User: A phenylalanine on a helix stands out in this site on large ribosomal subunit protein uL22c. How does the starting nanobody meet it?

Target sequence: MILSLNSPNVAVPTAKYIRMSPSKIQRVLNQIRGKSYKESLMILEFMPYAACKPVLQAVQSAGANAQHNKGINKNDLVVSLASVDNGPVLRRFRPRAQGRGFKIQKFTSHIRIGVQKQVNF

Starting nanobody: QLQLVESGGGLVQAGGSMRLSCAASGSVSDYIMGWHRQAPGKQRELVAAIFSDSIDYDDSVKGRFTISRDNTKNTVYLQMNSLKVEDTAVYYCARKRLGDDDRIYWGQGTQVTVSS

This is the structural model for those sequences.
């Protein structure tokens, strides 16, 4: 059944400072956007990618927040928002004995998961 | 010790059908069960998964493949219709308990080759 995309999200937690590039996370987010909460857990548990763990934790947090704050059964939720943004780039300068050091960049990401109530049969 | 044994693979012409079976040495009813595939030079990818009354398919196979299970025989099936050359891969049966940090358990794989 097609859900109403105009329903407001009931919980939109953000997972910040994930030490993983946004592109690796985006691949996983694309697989769960629009899926029910239960389907999302199944998919995230069953895909063999490292990015699944932080995404799974964010989805579970969104479900817990919806249940605790609004009393909504997790089985009635759908993942309506799944996005990743650039976080701070961790820049490291590694000095060398011969003089010039070099710059090391470590990307971080912020994950945003929104859930909304699905009216099921 | 859990064993997953795939069968049913082989050579088929494009447009044809094939059914894969996965016999498990233990229960399939309370676990995520499913099929992954790995084409040469590509990463292993999820094809289809079943858990309780939930089923998910990769977009590339939706409408063509059907996953099912028989809890009394501890067997999971993948019915593959309208096969394309792009479906050529080694297909792996897999099992995982939802909510645990347990690893995914893999079968040995069965080759599916679709010729044009």
């Amino acid at each position: 059944m097609i859900l109403s995309l105009n329903s407001p999200n009931v919980a939109v937690p953000t997972a910040k400072y994930i030490r993983m590039s946004p592109s690796k996370i985006q691949r996983v987010l694309n697989q769960i956007r629009g899926k029910s909460y239960k389907e999302s857990l199944m998919i995230l548990e069953f895909m063999p990618y490292a990015a699944c763990k932080p995404v799974l934790q964010a989805v579970q947090s969104a479900g817990a927040n919806a249940q605790h704050n609004k009393g909504i059964n997790k089985n009635d939720l759908v993942v309506s928002l799944a996005s990743v943004d650039n976080g701070p780039v961790l820049r490291r300068f590694r000095p060398r004995a011969q003089g010039r050091g070099f710059k090391i960049q470590k990307f971080t990401s912020h994950i945003r998961i929104g859930v909304q109530k699905q009216v099921n049969f | 010790q859990l064993q997953l044994v795939e069968s049913g693979g082989g050579l088929v012409q494009a447009g044809g059908s094939m059914r894969l079976s996965c016999a498990a040495s233990g229960s399939v009813s309370d676990y995520i069960m499913g099929w992954h595939r790995q084409a040469p030079g590509k990463q292993r990818e999820l094809v289809a998964a079943i858990f309780s009354d939930s089923i998910d398919y990769d977009d590339s196979v939706k409408g063509r493949f059907t996953i099912s299970r028989d809890n009394t025989k501890n067997t999971v099936y993948l019915q593959m219709n309208s096969l394309k050359v792009e479906d050529t891969a080694v297909y792996y049966c897999a099992r995982k308990r939802l909510g645990d940090d347990d690893r995914i358990y893999w079968g040995q794989g069965t080759q599916v080759t679709v010729s044009s």

Expert: That is target F46, numbering sequentially along each chain rather than by an antibody scheme. Binder I32, H36, L46, A49, A94, K96 and I104 surround it. Nearby, the binder's CDR2 covers target M42 and forms salt bridges with K35 and K38, while CDR3 pairs with target E45. All structures and outcomes here are computed, with none measured experimentally.

User: Taking the start as the incumbent, can the S54->N variant out-bind it?

Expert: No, it is predicted to fall short. Binder S54, in CDR2, only grazes target K38, E39 and M42, and with asparagine no reliable pose emerges. A larger polar group may be unwelcome beside the methionine.

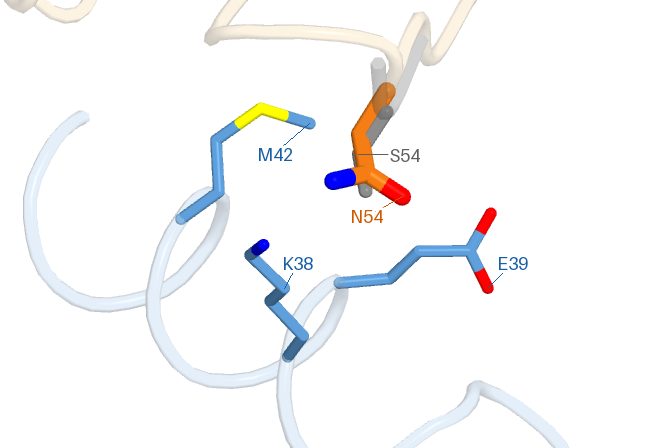
Binder S54->N beside target K38, E39 and M42, with the old side chain gray, the new one orange and target residues blue. Throughout, dashed lines are the polar contacts of just the one model drawn; the text follows the consensus of the predictions, so the two can differ.

User: Is I50->L + I55->L harmful or helpful?

Expert: Very harmful, the predictions suggest. Both CDR2 isoleucines lie at the fringe of target M42, with binder I55 also near target E39, and the variant cannot be placed confidently. Such faint contacts don't explain the loss. Perhaps beta-branched side chains help hold CDR2 in shape, but neither swap can be singled out.

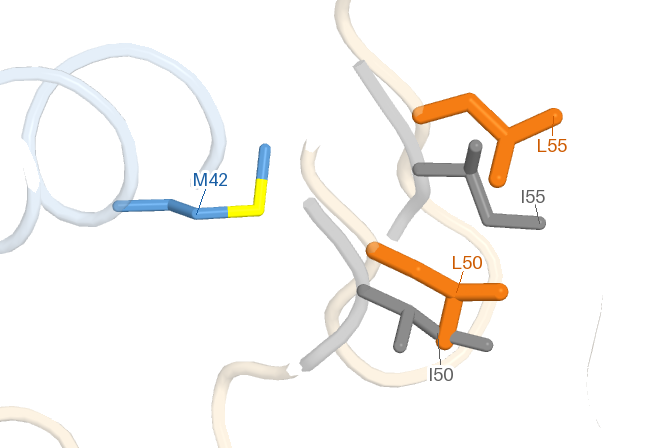
Binder I50->L + I55->L near target M42.

User: Is binding gained or reduced with F51->V + G99->K?

Expert: Predicted binding is greatly reduced. Binder F51, in CDR2, rests against target K38 and M42, and the backbone of G99, in CDR3, hydrogen-bonds to target E45. The variant has no dependable pose. Valine may be too short to replace the ring, lysine may strain a turn that suits glycine, or both.

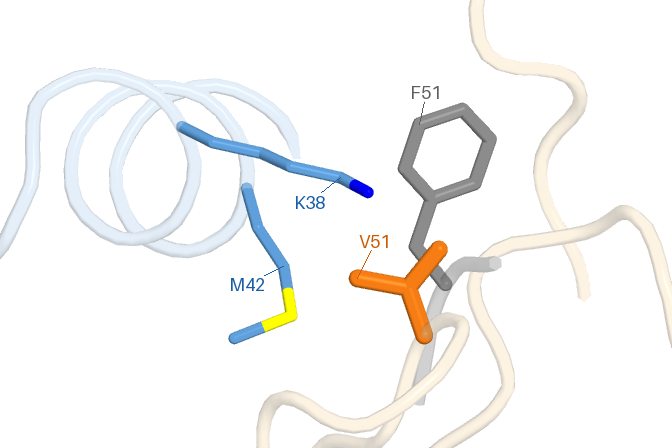
Binder F51->V beside target K38 and M42.

User: What happens to binding in the A49->I + S52->E variant?

Expert: It is predicted to go up, making this the incumbent. In CDR2, I49 lies against target M42 and F46 as alanine does, but offers more nonpolar surface. Binder E52 replaces serine's hydrogen bond to target K38 with a salt bridge. Either could help, and this comparison cannot separate them.

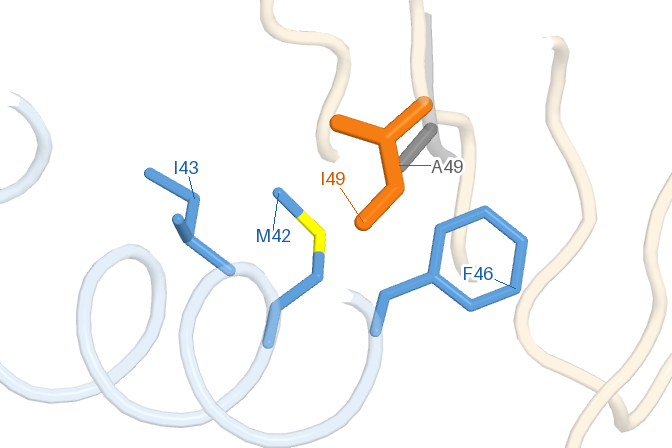
Binder A49->I with target M42, I43 and F46.

User: Can the D56->K variant out-bind the new incumbent?

Expert: No, it falls short in the predictions. Binder D56, in CDR2, forms a salt bridge with target K35. Lysine gives that up, hydrogen-bonds to target Q31 and touches target I43, as binder I49 now does too. Putting a positive charge near target K35 plausibly outweighs those additions.

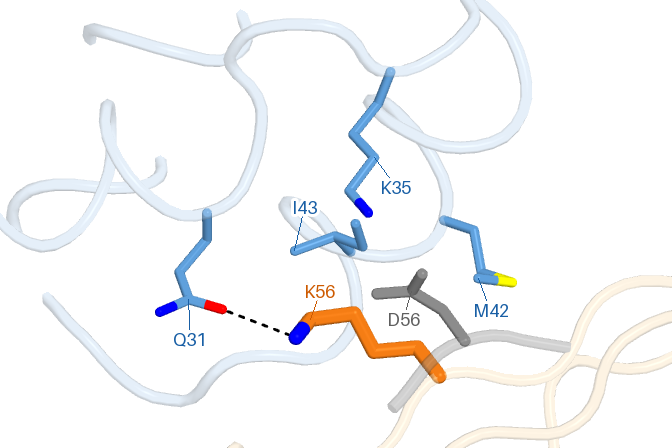
Binder D56->K with target Q31, K35, M42 and I43.

User: Is G34->I harmful or helpful?

Expert: Severely harmful to modelled binding. Binder G34, in CDR1, sits just within reach of target F46, and the isoleucine variant finds no convincing pose. Glycine probably leaves room for the target's ring that a bulky side chain would fill.

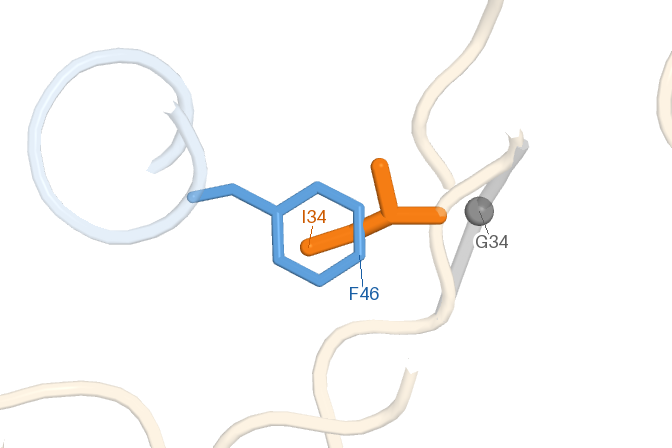
Binder G34->I, laid onto the earlier design's pose, beside target F46.

User: Is binding gained or reduced with D100->S?

Expert: Gained, by prediction, so S100 joins I49 and E52 in the incumbent. Either side chain at this CDR3 position only brushes target E45, and binder K96 loses its packing against that glutamate, so the contacts don't explain the gain. Removing a negative charge near target E45 may ease repulsion.

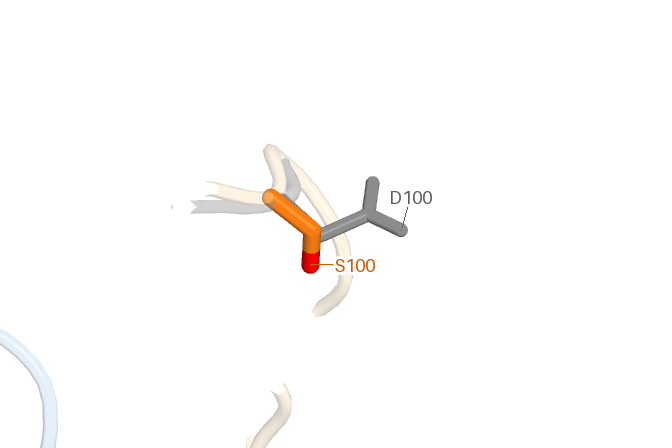
Binder D100->S, with no target residue close enough to be drawn.

User: What happens to binding in the I32->T + G34->A variant?

Expert: It is expected to drop sharply. In CDR1, threonine keeps isoleucine's contact with target F46 but loses M42, while A34 now presses on the ring. Binder K96 gains packing with target E45, and binder L98 with target M42. However, framework Q43 and R44 lose their hydrogen bonds to target R27 and Y49, and binder L46 leaves target M47. The nanobody seems to sit differently, and either swap could be responsible.

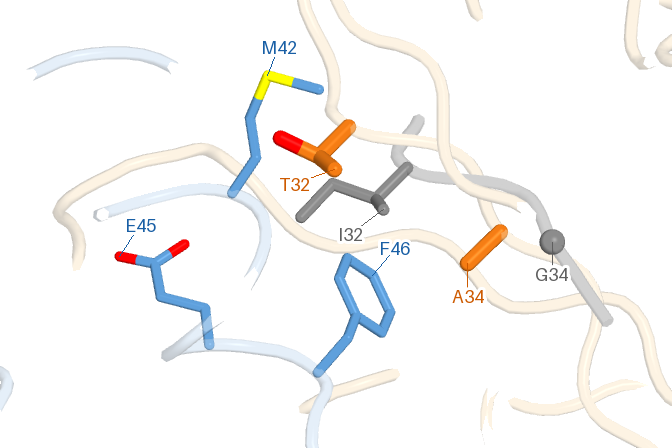
Binder I32->T + G34->A with target M42, E45 and F46.

User: Can the A94->S variant out-bind the incumbent?

Expert: No, its computed binding falls far short. This CDR3 position touches target F46 as either alanine or serine. Around it, binder I104 and W106 lose target P48, and binder R44 loses its backbone hydrogen bond to target Y49. Binder H36 picks up target P48, and binder K96 packs against target E45 again. A hydroxyl is probably costly to bury beside the nonpolar ring.

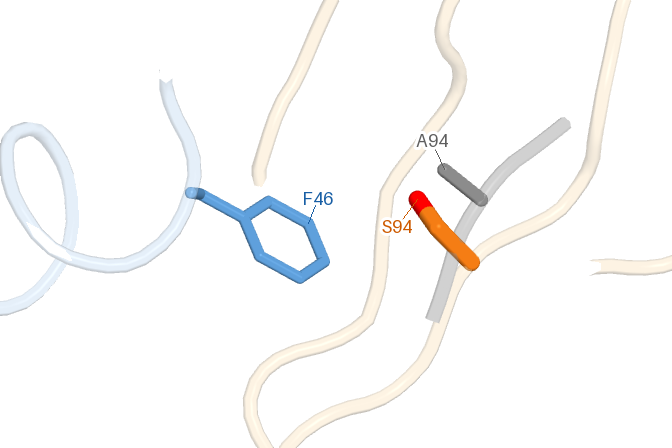
Binder A94->S beside target F46.

User: Is S54->I + A94->L harmful or helpful?

Expert: Very harmful, according to the predictions. In the incumbent, binder S54 rests on target M42 and binder A94 on target F46, whereas the variant has no trustworthy pose. Leucine might crowd the ring, though this pair alone cannot assign blame.

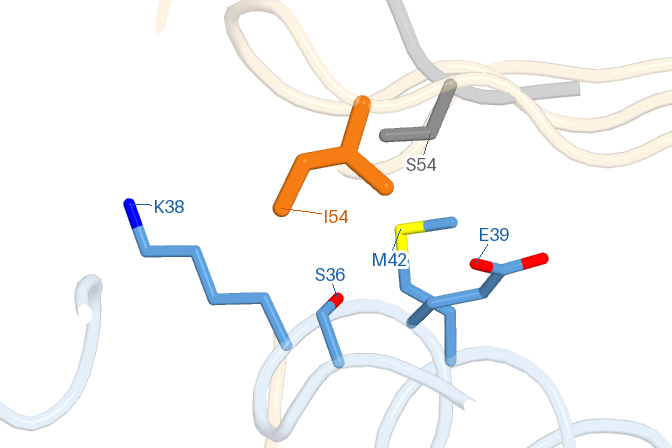
Binder S54->I with target S36, K38, E39 and M42.

User: Is binding gained or reduced with I49->A?

Expert: Neither; predicted binding is about unchanged, and the incumbent keeps I49. Alanine still meets target M42 and F46. Binder D56 gains contact with target I43, and binder K62 is no longer near the like charge of target K35. Since undoing this swap costs so little, S52->E probably accounts for more of their joint gain.

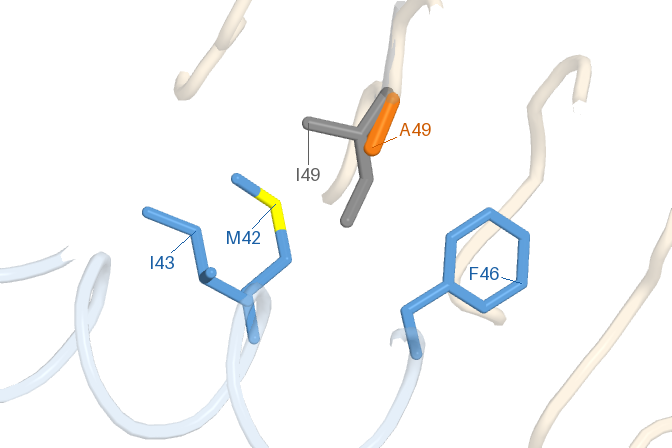
Binder I49->A with target M42, I43 and F46.

User: What happens to binding with S54->I alone?

Expert: It is expected to stay put, so serine remains. Isoleucine extends the contact from target M42 to K38 and E39, without a clear benefit. Its being tolerated points to A94->L as the likely problem in the earlier pair.

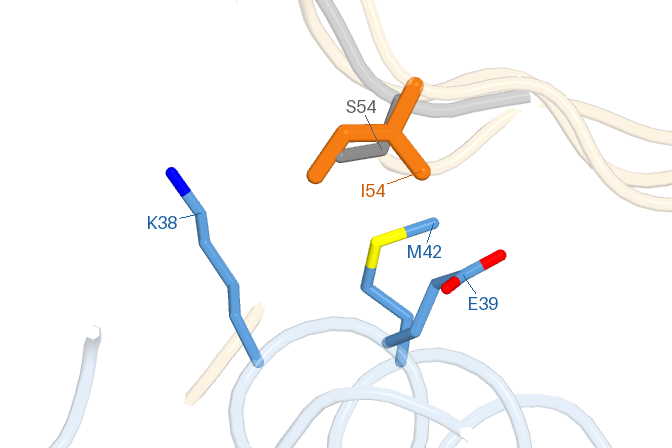
Binder S54->I beside target K38, E39 and M42.

User: Can the M33->L variant out-bind the incumbent?

Expert: No, the predictions give a tie, and M33 stays. Both residues at this CDR1 position only skim target F46, which may be why exchanging similar nonpolar side chains matters little. Binder K96 regains packing with target E45, to no evident effect.

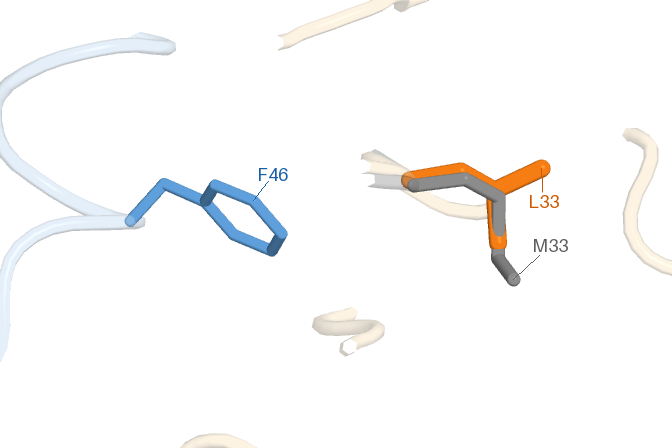
Binder M33->L near target F46.

User: Is F51->Y harmful or helpful?

Expert: Neither, as modelled, so the incumbent keeps F51. Both rings lie against target K38 and M42. The aromatic face seems to do the work, suiting methionine and the hydrocarbon stem of lysine, while the hydroxyl adds little.

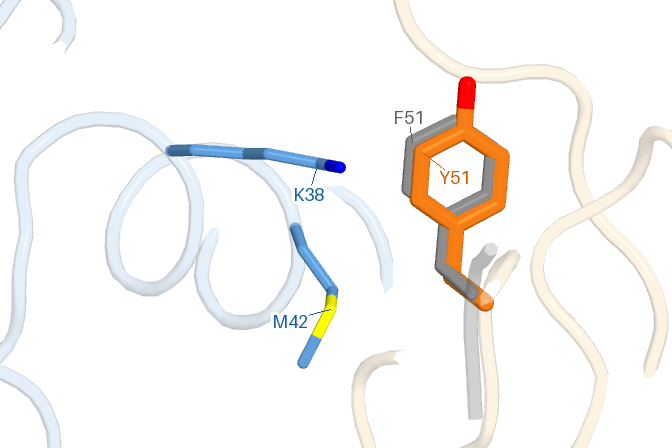
Binder F51->Y beside target K38 and M42.

User: Is binding gained or reduced with S54->L + D56->Y?

Expert: Gained, in the predictions, and both swaps enter the incumbent. Where serine rests only on target M42, leucine also covers K38 and E39. Tyrosine trades the salt bridge with target K35 for packing against K35 and I43, plus a hydrogen bond to target Q31. Unlike lysine here, it reaches that glutamine without bringing a positive charge.

Elsewhere, target P48 passes from binder I104 and W106 to H36, binder K96 packs against target E45, and binder R44 loses its hydrogen bond to target Y49. The same shifts accompany A94->S, so they are unlikely to explain either result. Broader CDR2 packing is the more plausible cause, though neither swap is isolated.

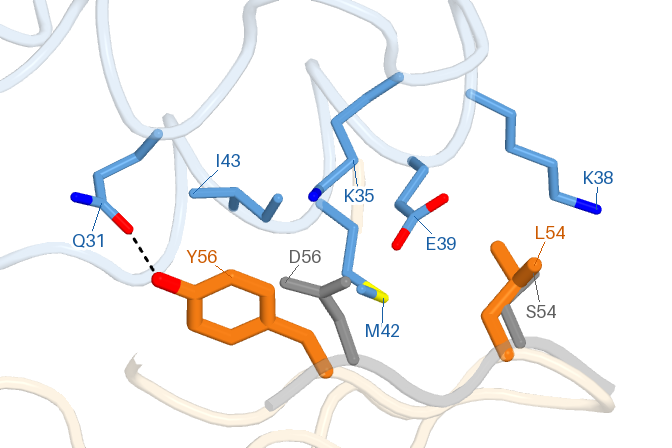
Binder S54->L + D56->Y with target Q31, K35, K38, E39, M42 and I43.

User: What happens to binding in the L54->D variant?

Expert: It is predicted to go down steeply, so L54 stays. Aspartate still touches target K38 and M42, and even forms a salt bridge with the lysine, but loses contact with target E39. Holding a negative charge against methionine and near that glutamate probably costs more than the bridge returns.

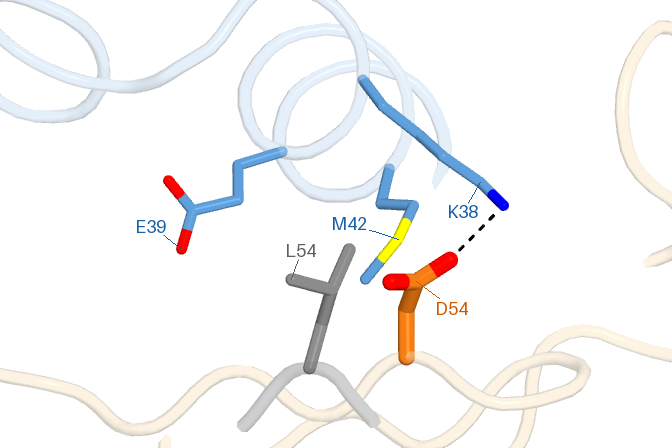
Binder L54->D beside target K38, E39 and M42.

User: Which design comes out best overall?

Expert: The one carrying A49->I + S52->E + S54->L + D56->Y + D100->S. Its predicted binding is far better than the start's, with moderate confidence in the modelled interface.

Final nanobody: QLQLVESGGGLVQAGGSMRLSCAASGSVSDYIMGWHRQAPGKQRELVAIIFEDLIYYDDSVKGRFTISRDNTKNTVYLQMNSLKVEDTAVYYCARKRLGSDDRIYWGQGTQVTVSS

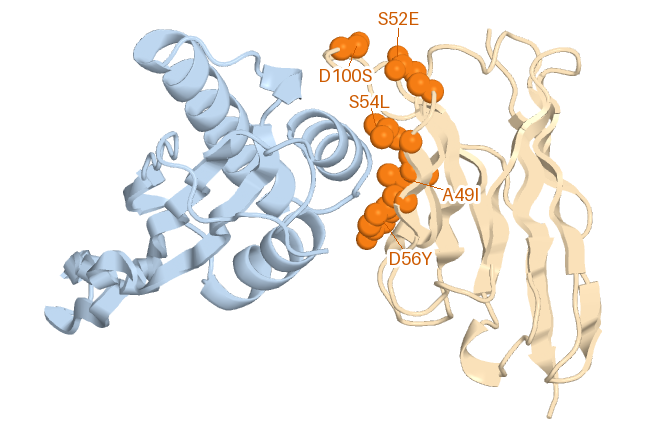
The whole final complex, with the target pale blue, the binder pale orange and side chains that differ from the start as orange spheres.

User: So what does this target want from a binder?

Expert: The predictions favor a largely nonpolar pocket around target F46, lined by binder I32, H36, L46, I49, I104 and the stem of K96. They favor keeping glycine at binder position 34 and alanine at 94, avoiding bulk at either and a hydroxyl at 94. Position 49 accepts alanine or isoleucine.

Over target K38 and M42, they favor an aromatic ring at binder position 51 and probably glutamate at 52, with I50 and I55 left in place. Leucine at 54 together with tyrosine at 56 extends that surface toward target Q31, K35 and I43. Asparagine or aspartate at binder position 54 and lysine at 56 are disfavored.

At target E45, the favored design keeps the salt bridge from binder K96, packing from L98 and the backbone hydrogen bond from G99, with neutral serine preferred to aspartate at 100. Across the site, charge appears to help only where the neighboring residues suit it too, so an added salt bridge does not by itself mean stronger predicted binding.